Supplementary note: substitutions in a 70-residue minibinder against a MoaD/ThiS family protein

The target is a MoaD/ThiS family protein from Thermoplasmata.

Target sequence: MITVKFYGKLRQLLGSEIKIEEEMKSIEDLLRFLAEKNENIKKLKEHLIFSINQKQASLHDEIKDGDEVSVFLPPTGG

Starting binder sequence: MQQQQQTEEMIEEAEEIIAEIFNGNPGPRTIRRFARLIERVARQPNEEDTEEVREMLRFLRRFLLQYLSQ

Co-folded model of the target and the binder:
């Protein structure tokens, strides 16, 4: 089981956290799983920033059972 | 001015700093923004109102240390 936490505007769209019992091998797998459940994630996925256990992560990074994934959406304007 | 609006502003600032670090363009301005945000959060009277921002600051500290160790 992994925990996924959302911050900022993502909390309003998706809630503060979810727990996933399904096996996820990578951040990319996690995104695919989440995008099937939520259109907002599908639209935003290219803009999301991730960490695994408080370390910077990318789409190809592996996720292990018990990991905590944090998801951020940076502001695009500026 | 409501506490909620100040909290939202601090969250947005934290998100901007995170984006600067992750996109590979952090610099001296990024470090100053981080330091100012820490001080702003520390001056808030209610810890519950700033708990999300403090959690984000812990991530930011870790990310900046990784950048500085390059």
């Amino acid at each position: 089981m992994i925990t996924v936490k959302f911050y900022g505007k993502l909390r309003q769209l998706l809630g503060s956290e979810i727990k996933i019992e399904e096996e996820m091998k990578s951040i990319e797998d996690l995104l695919r799983f989440l995008a099937e459940k939520n259109e907002n994630i599908k639209k935003l996925k290219e803009h999301l920033i991730f960490s695994i256990n408080q370390k910077q992560a990318s789409l190809h990074d592996e996720i292990k059972d018990g990991d905590e994934v944090s998801v951020f959406l940076p502001p695009t304007g500026g | 001015m409501q506490q909620q609006q100040q909290t939202e502003e601090m969250i947005e600032e934290a998100e901007e700093i995170i984006a600067e670090i992750f996109n590979g363009n952090p610099g001296p301005r990024t470090i100053r923004r981080f330091a100012r945000l820490i001080e702003r959060v520390a001056r808030q009277p209610n810890e519950e109102d700033t708990e999300e921002v403090r959690e984000m600051l812990r991530f930011l500290r870790r990310f900046l240390l990784q950048y500085l160790s390059q």

All structures and binding outcomes below are computed estimates, not measurements, and would need experimental confirmation.

1. The first design carries the substitution F22A in helix 1 of the binder. In the starting binder, F22 lies against I49 on a target strand and Q56 in a target loop. Variant F22A: predicted affinity, loss. The starting binder remains the current lead. The model does not settle on a reliable placement for A22, so no new contacts can be read. A plausible reason is that alanine is too small to replace the hydrophobic surface that phenylalanine offers I49 in this background.

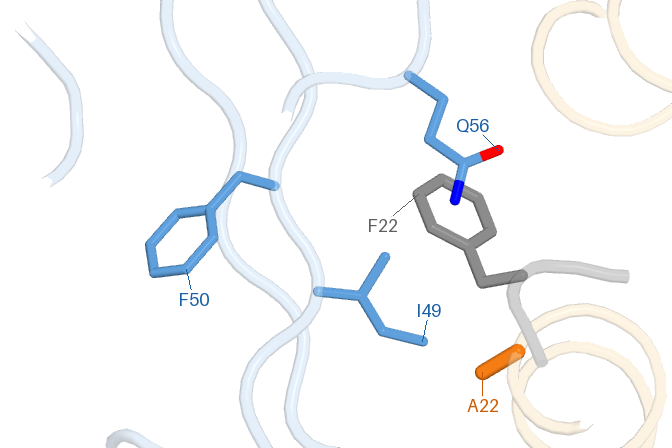
Close-up of F22A, with the old side chain in gray, the new one in orange and target residues I49, F50 and Q56 in blue. In every panel, a dashed line is a polar contact in that particular model; some don't hold up in repeat predictions, and the text doesn't count them.

2. The next design carries E52F in helix 3. E52 is an anchor in the lead: its side chain hydrogen-bonds to the backbone of target residue G8, and it both packs against R11 on the target helix and forms a salt bridge with it. Swapped into the current lead, E52F is predicted to impair binding to the target, and it is not kept. The pose of F52 is too uncertain to list contacts. The likely reason is charge: phenylalanine cannot pair with the positive R11.

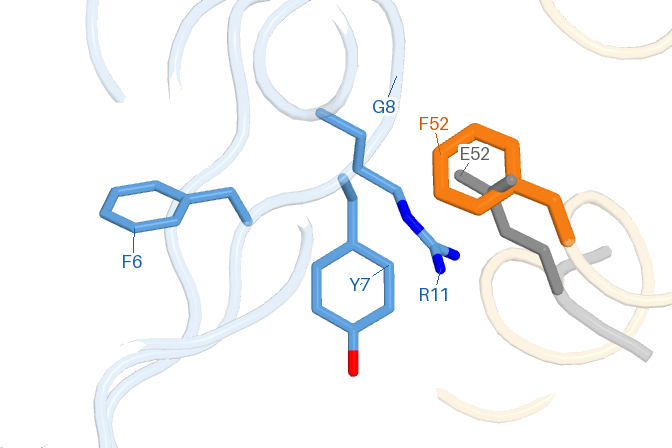
Close-up of E52F, with target residues F6, Y7, G8 and R11.

3. This design carries F63I, further along helix 3, where F63 packs against S51 on a target strand. Verdict on F63I, as computed: neutral. The lead is unchanged. I63 makes only marginal contact with the target, near Q54. Two neighboring contacts also disappear, that of the binder's E55 with Y7 and that of its F59 with S70. The contacts alone do not explain why these losses carry no predicted cost. One inference is that the aromatic ring at position 63 contributes little in this background.

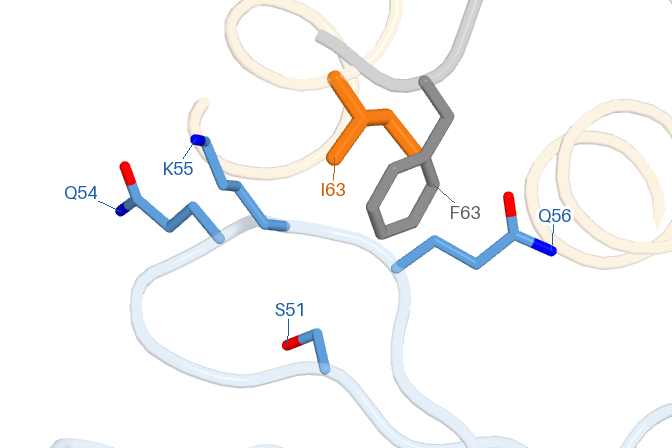
Close-up of F63I, with target residues S51, Q54, K55 and Q56.

4. Two substitutions in helix 3 are made together, E55W and F63L. In the lead, E55 hydrogen-bonds to Y7, packs on it and forms a salt bridge with R11, while F63 rests on S51. Variant E55W with F63L: predicted affinity, loss. The pair is set aside. Neither new side chain has a dependable position in the model. Tryptophan is bulky and uncharged, so it cannot keep the salt bridge with R11, which may account for part of the loss. The two changes are not separated here, however.

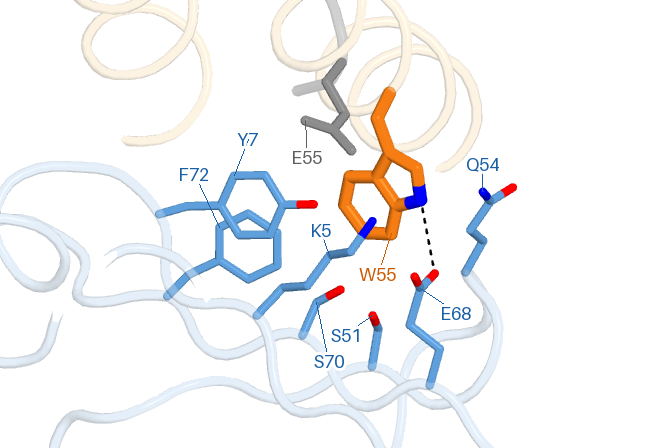
Close-up of E55W, with target residues including Y7, S51, Q54, S70 and F72.

5. This design combines F59K and R62K in helix 3. F59 sits at the center of the lead's contact surface, against Y7, Q54, S70 and F72 of the target; R62 packs on Q54. Swapped into the current lead, the F59K and R62K pair is predicted to impair binding, and the lead stands. No trustworthy contacts can be given for either lysine. The likelier culprit is K59, which would place a positive charge beside the aromatic residues Y7 and F72, although the design does not isolate it.

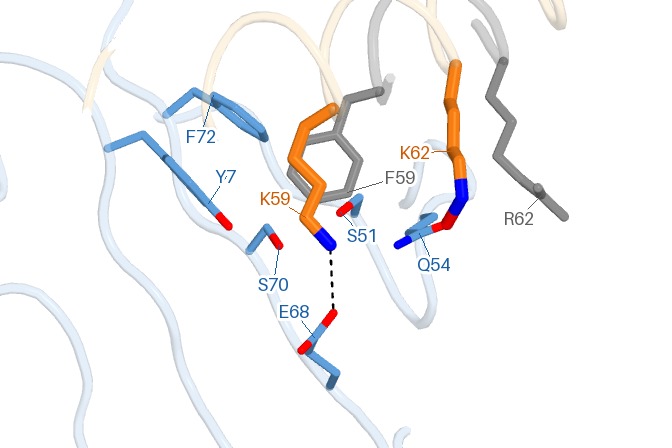
Close-up of F59K and R62K, with target residues including Y7, S51, Q54, S70 and F72.

6. Here position 52 is revisited with E52D, a shorter side chain of the same charge. E52 in the lead holds R11 by packing and a salt bridge, and hydrogen-bonds to the backbone of G8. Verdict on E52D, as computed: neutral. The substitution is not carried forward. D52 keeps both the packing and the salt bridge with R11 but gives up the hydrogen bond to G8. Elsewhere, the binder's E15 now packs on K9, its M56 packs on G8, and the backbone of its F22 hydrogen-bonds to Q56. Retaining the negative charge opposite R11 probably explains the even result.

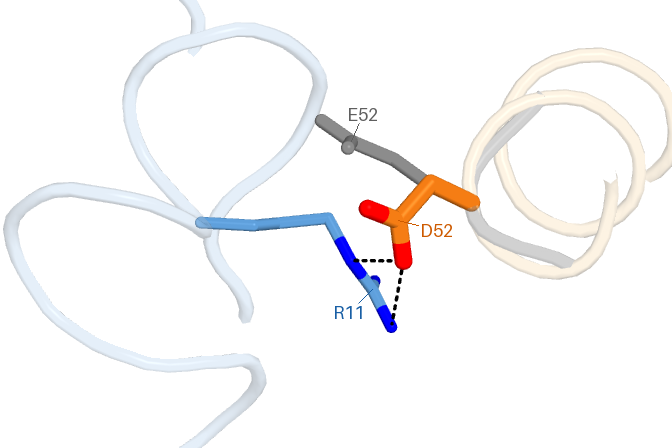
Close-up of E52D, with the old binder laid onto the new pose and target residue R11 shown.

7. This design joins E12D in helix 1 with Q66R in helix 3. Both original residues are peripheral: E12 only grazes P75 in a target loop, and Q66 comes just within reach of K55 and Q56. Variant E12D with Q66R: predicted affinity, parity. The lead does not change. D12 packs on P75, whereas R66 has no lasting contact with the target, and the binder's F59 no longer packs on S70. Arginine and K55 are both positively charged, which may be why R66 finds no partner there.

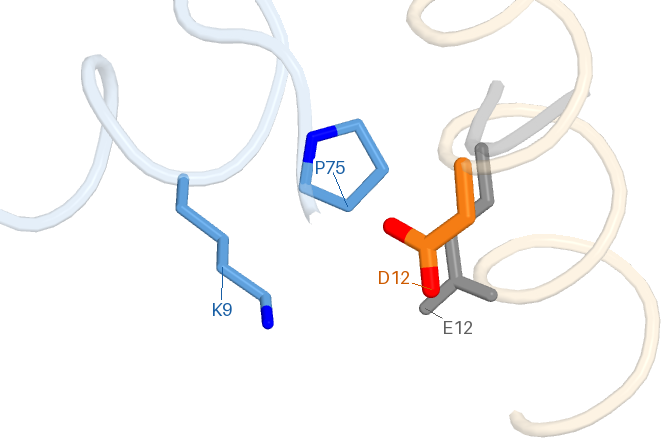
Close-up of E12D, with target residues K9 and P75.

8. The next design carries F59I. As before, F59 in the lead covers Y7, Q54, S70 and F72. Swapped into the current lead, F59I is predicted to improve binding to the target. It is carried forward, and the lead now has isoleucine at position 59. I59 still packs on Y7, Q54 and F72; only the contact with S70 is gone. The inference is that this site calls for a hydrophobic side chain, but not necessarily one as large as phenylalanine.

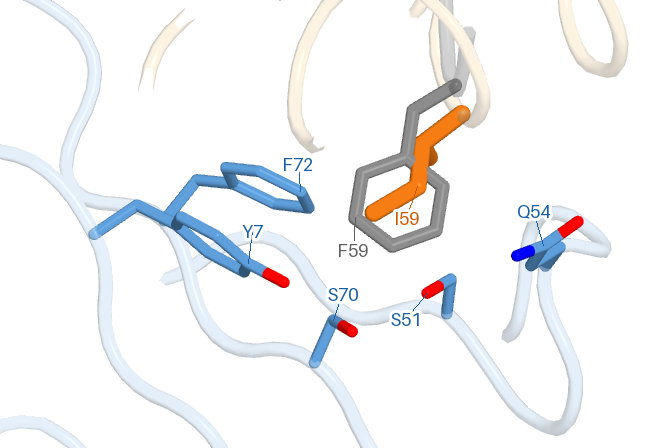
Close-up of F59I, with target residues Y7, S51, Q54, S70 and F72.

9. On the new lead, R54Q and I59K are made together in helix 3. R54 has no lasting contact with the target, while I59 packs on Y7, Q54 and F72. Verdict on R54Q with I59K, as computed: a large loss. The lead keeps R54 and I59. The model gives no firm position for either new residue. Since R54 lies outside the contact surface, the probable cause is K59, whose charge is poorly matched to the hydrophobic surface of Y7 and F72, but the pair was not tested apart.

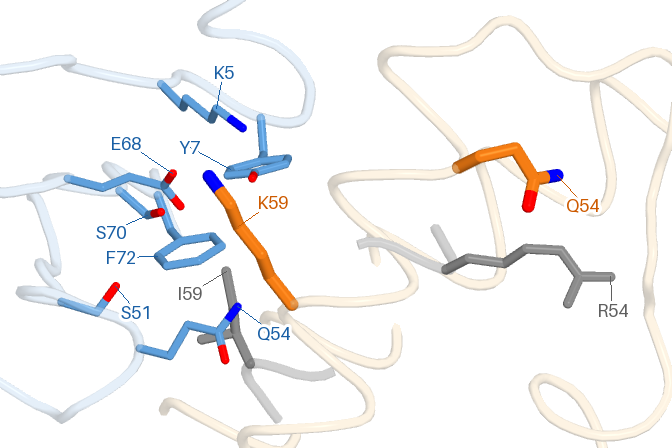
Close-up of I59K and R54Q, with the variant laid onto the earlier design's pose and target residues including Y7, S51, Q54, S70 and F72.

10. F22A is tried again, this time in the background that contains I59. F22 still packs on I49 and Q56. Variant F22A: predicted affinity, gain. The substitution is carried forward, so the lead now has A22 and I59. A22 packs on I49, and its backbone hydrogen-bonds to Q56; the binder's F63 now also packs on I49. The smaller side chain may leave room for F63 to share I49. The same substitution is predicted to be harmful with F59 present, so its effect depends on the background, and the contacts do not show why.

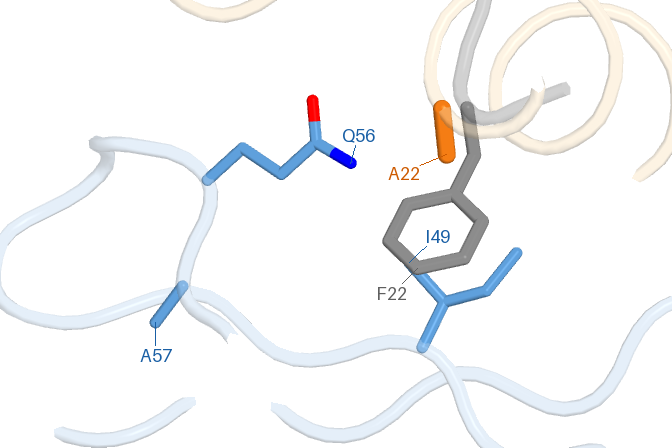
Close-up of F22A in the later background, with target residues I49, Q56 and A57.

11. This design carries A19V in helix 1. A19 packs on P74 in a target loop. Swapped into the current lead, A19V is predicted to impair binding to the target, and alanine is kept. V19 still packs on P74 and adds a contact with I49, so the listed contacts do not explain the loss. Crowding from the larger side chain is one possibility, but nothing in the contacts confirms it.

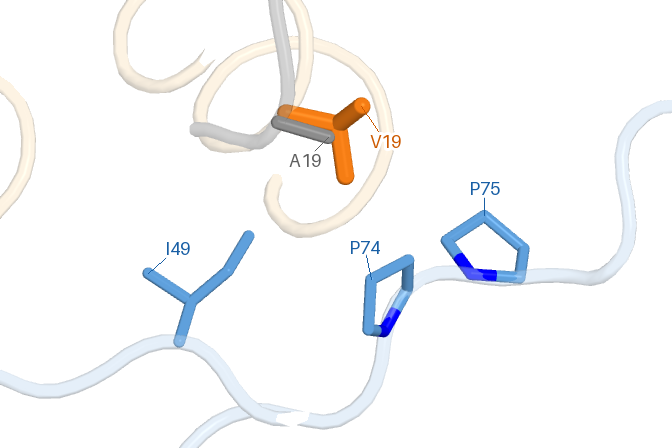
Close-up of A19V, with target residues I49, P74 and P75.

12. Two glutamates are replaced together, by E15H in helix 1 and E55K in helix 3. In the current lead, E15 packs on P75, and E55 packs on Y7 and hydrogen-bonds to it. Verdict on E15H with E55K, as computed: a large loss. Neither change is kept. No reliable contacts can be reported for H15 or K55. Lysine at position 55 would bring a positive charge into the neighborhood of R11, where repulsion is expected, but the share belonging to each substitution is unknown.

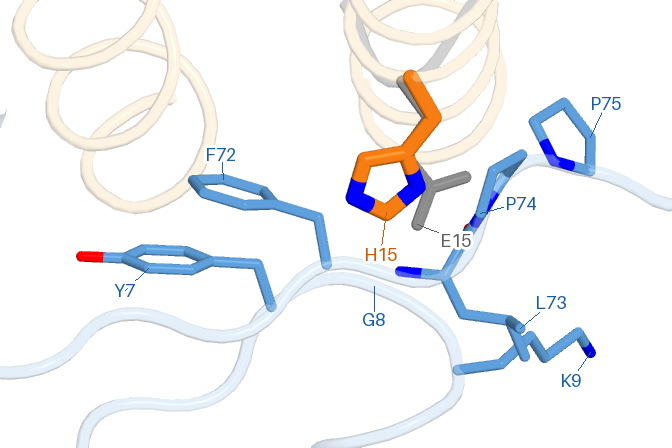
Close-up of E15H, with the variant laid onto the earlier design's pose and target residues including Y7, F72, L73, P74 and P75.

13. Here E15I and I18Y are introduced together in helix 1. E15 packs on P75, and I18 packs on I49 and F72, two hydrophobic target residues. Variant E15I with I18Y: predicted affinity, a large loss. The lead is retained. Both new side chains are placed too uncertainly to interpret. Tyrosine is larger than isoleucine and carries a polar hydroxyl, so it may fit poorly between I49 and F72. The design cannot show whether I15 also contributes.

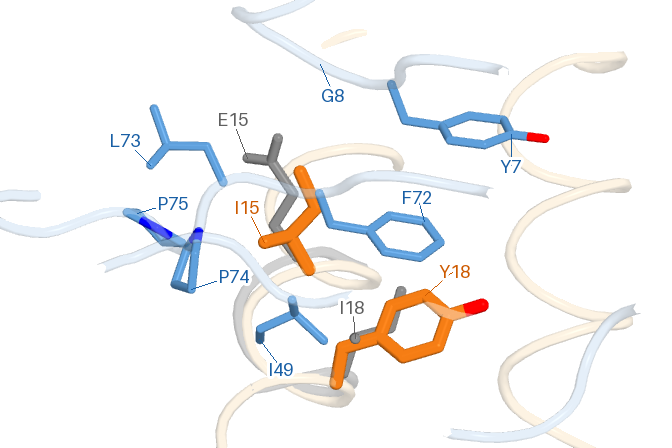
Close-up of E15I and I18Y, with target residues including I49, F72, L73, P74 and P75.

14. This design carries E12D alone. In the lead, E12 makes only slight contact with P75. Swapped into the current lead, E12D is predicted to leave binding to the target essentially unaltered, and it is not adopted. D12 packs on P75. Meanwhile the side chain of the binder's E15 gives up its own packing on P75 and hydrogen-bonds to the backbone of L73 instead. One contact appears to be traded for another, which would fit the even result.

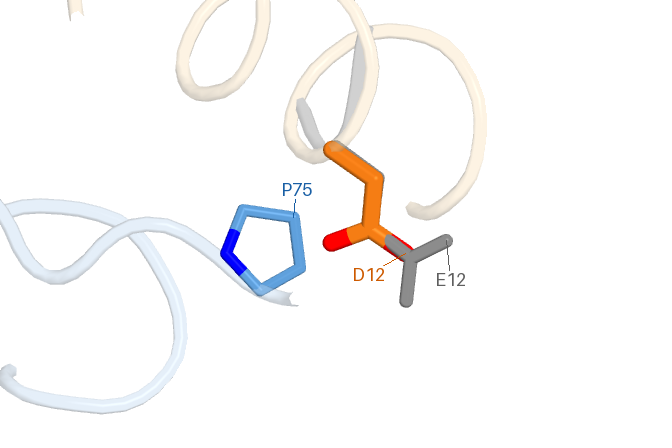
Close-up of E12D, with target residue P75.

15. E12D returns, now paired with E15L. The starting point is again the lead with E12, which grazes P75, and E15, which packs on it. Verdict on E12D with E15L, as computed: gain. Both substitutions are carried forward, so the lead now has D12, L15, A22 and I59. D12 packs on P75, L15 packs on F72, L73 and P75, and the binder's F63 gains a contact with K55. Because E12D alone is predicted to be neutral, the improvement points to L15, at least alongside D12. A hydrophobic side chain is a natural match for F72, L73 and P75.

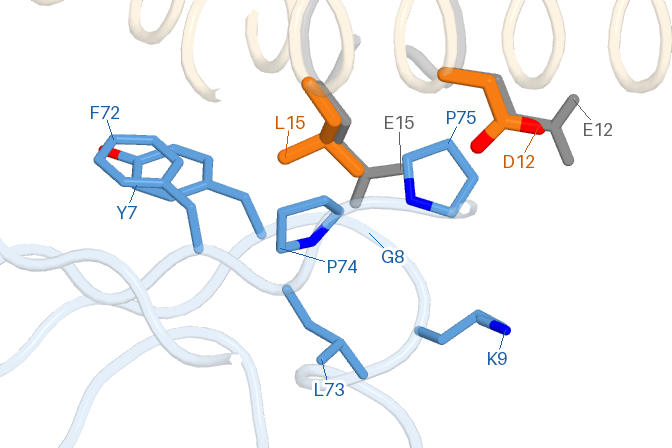
Close-up of E15L and E12D, with target residues including K9, F72, L73, P74 and P75.

16. This design combines I21N in helix 1 with M56Y in helix 3. I21 only brushes Q56 of the target, whereas M56 packs on Y7 and F72. Variant I21N with M56Y: predicted affinity, a large loss. The lead keeps both original residues. Neither replacement can be positioned with confidence. Tyrosine is more rigid than methionine and may adapt less well to Y7 and F72, but I21N could equally be responsible.

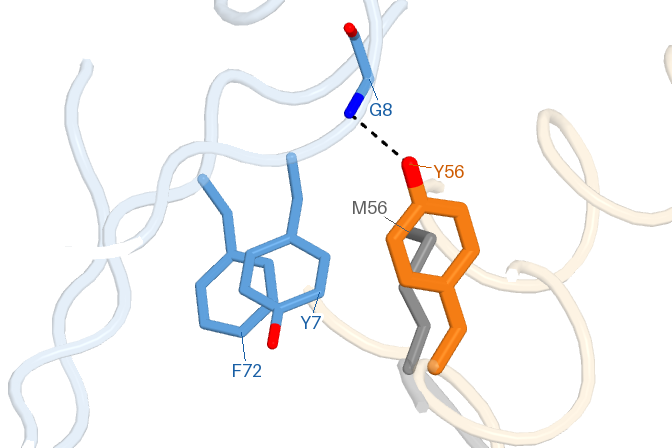
Close-up of M56Y, with target residues Y7, G8 and F72.

17. Two positions away from the target are changed together, by N23R in helix 1 and E39R in helix 2. Neither N23 nor E39 has a lasting contact with the target. Swapped into the current lead, the N23R and E39R pair is predicted not to alter binding, and it is not carried forward. R23 and R39 make no lasting contact either. The absence of contacts before and after is consistent with the unchanged prediction.

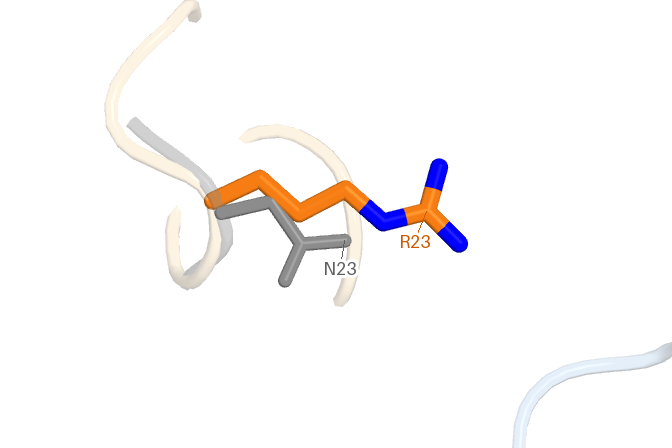
Close-up of N23R, with no target residue close enough to be drawn.

18. The last design carries E55V in helix 3. E55 packs on Y7 and hydrogen-bonds to it. Verdict on E55V, as computed: neutral. Glutamate stays in the lead. V55 still packs on Y7 but cannot form the hydrogen bond, and the binder's I59 no longer packs on Y7. Hydrophobic contact between valine and the tyrosine ring may offset what is lost.

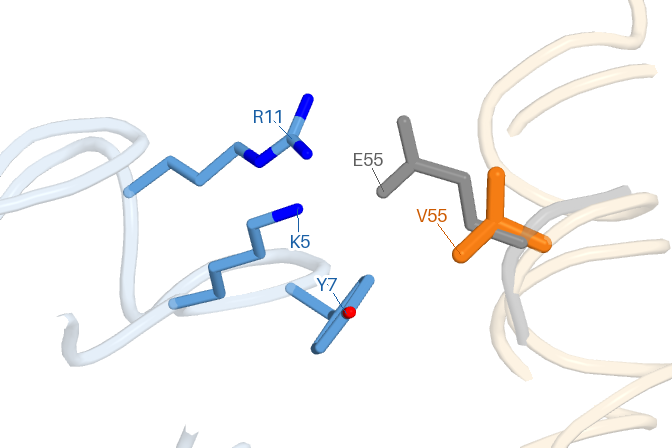
Close-up of E55V, with target residues K5, Y7 and R11.

The overall best is the lead established by design 15. It differs from the starting binder by E12D, E15L, F22A and F59I, and is predicted to bind far better than that binder.

Final binder sequence: MQQQQQTEEMIDEALEIIAEIANGNPGPRTIRRFARLIERVARQPNEEDTEEVREMLRILRRFLLQYLSQ

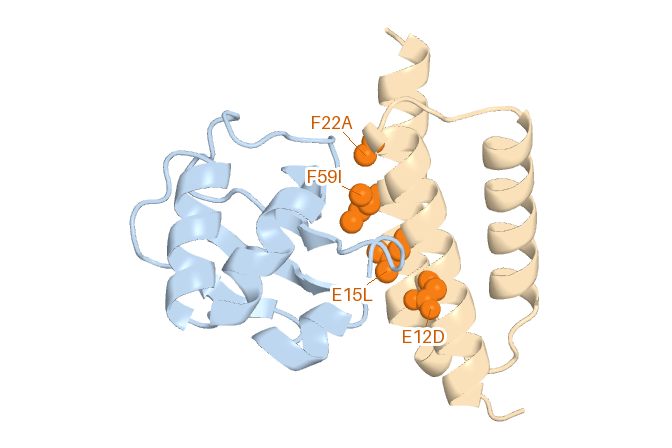
The whole final complex, with the target in pale blue, the binder in pale orange and the side chains that differ from the start shown as orange spheres.

What this target wants from a binder

The predictions favor two binder helices that share a largely hydrophobic target surface. From helix 1, positions 15 and 18 face F72, with L73 and P75 near the first and I49 near the second. Leucine at 15 is favored, at least alongside D12, and isoleucine is retained at 18. Small residues suit positions 19 and 22: valine at 19 is predicted to cost affinity, and alanine at 22 helps once position 59 is isoleucine, but not while it is phenylalanine.

From helix 3, position 59 needs an uncharged hydrophobic side chain against Y7, Q54 and F72. Isoleucine is favored over phenylalanine, and both designs with lysine there are predicted to lose, though each carried a second change. Position 52 needs a negative charge for R11; aspartate matches glutamate, while phenylalanine does not. Position 55 is more tolerant, since valine equals glutamate on Y7, but tryptophan and lysine appear only in losing pairs. Methionine at 56 packs on Y7 and F72, and its replacement by tyrosine was tested only together with I21N. Position 63 accepts isoleucine in the starting background.

The predictions advise against placing lysine near Y7, F72 or R11, removing the negative charge opposite R11, and adding bulk at position 19. They also suggest that changes far from the target, such as those at 23 and 39, have little to offer, and that a substitution which fails in one background can merit another trial after its neighbors change.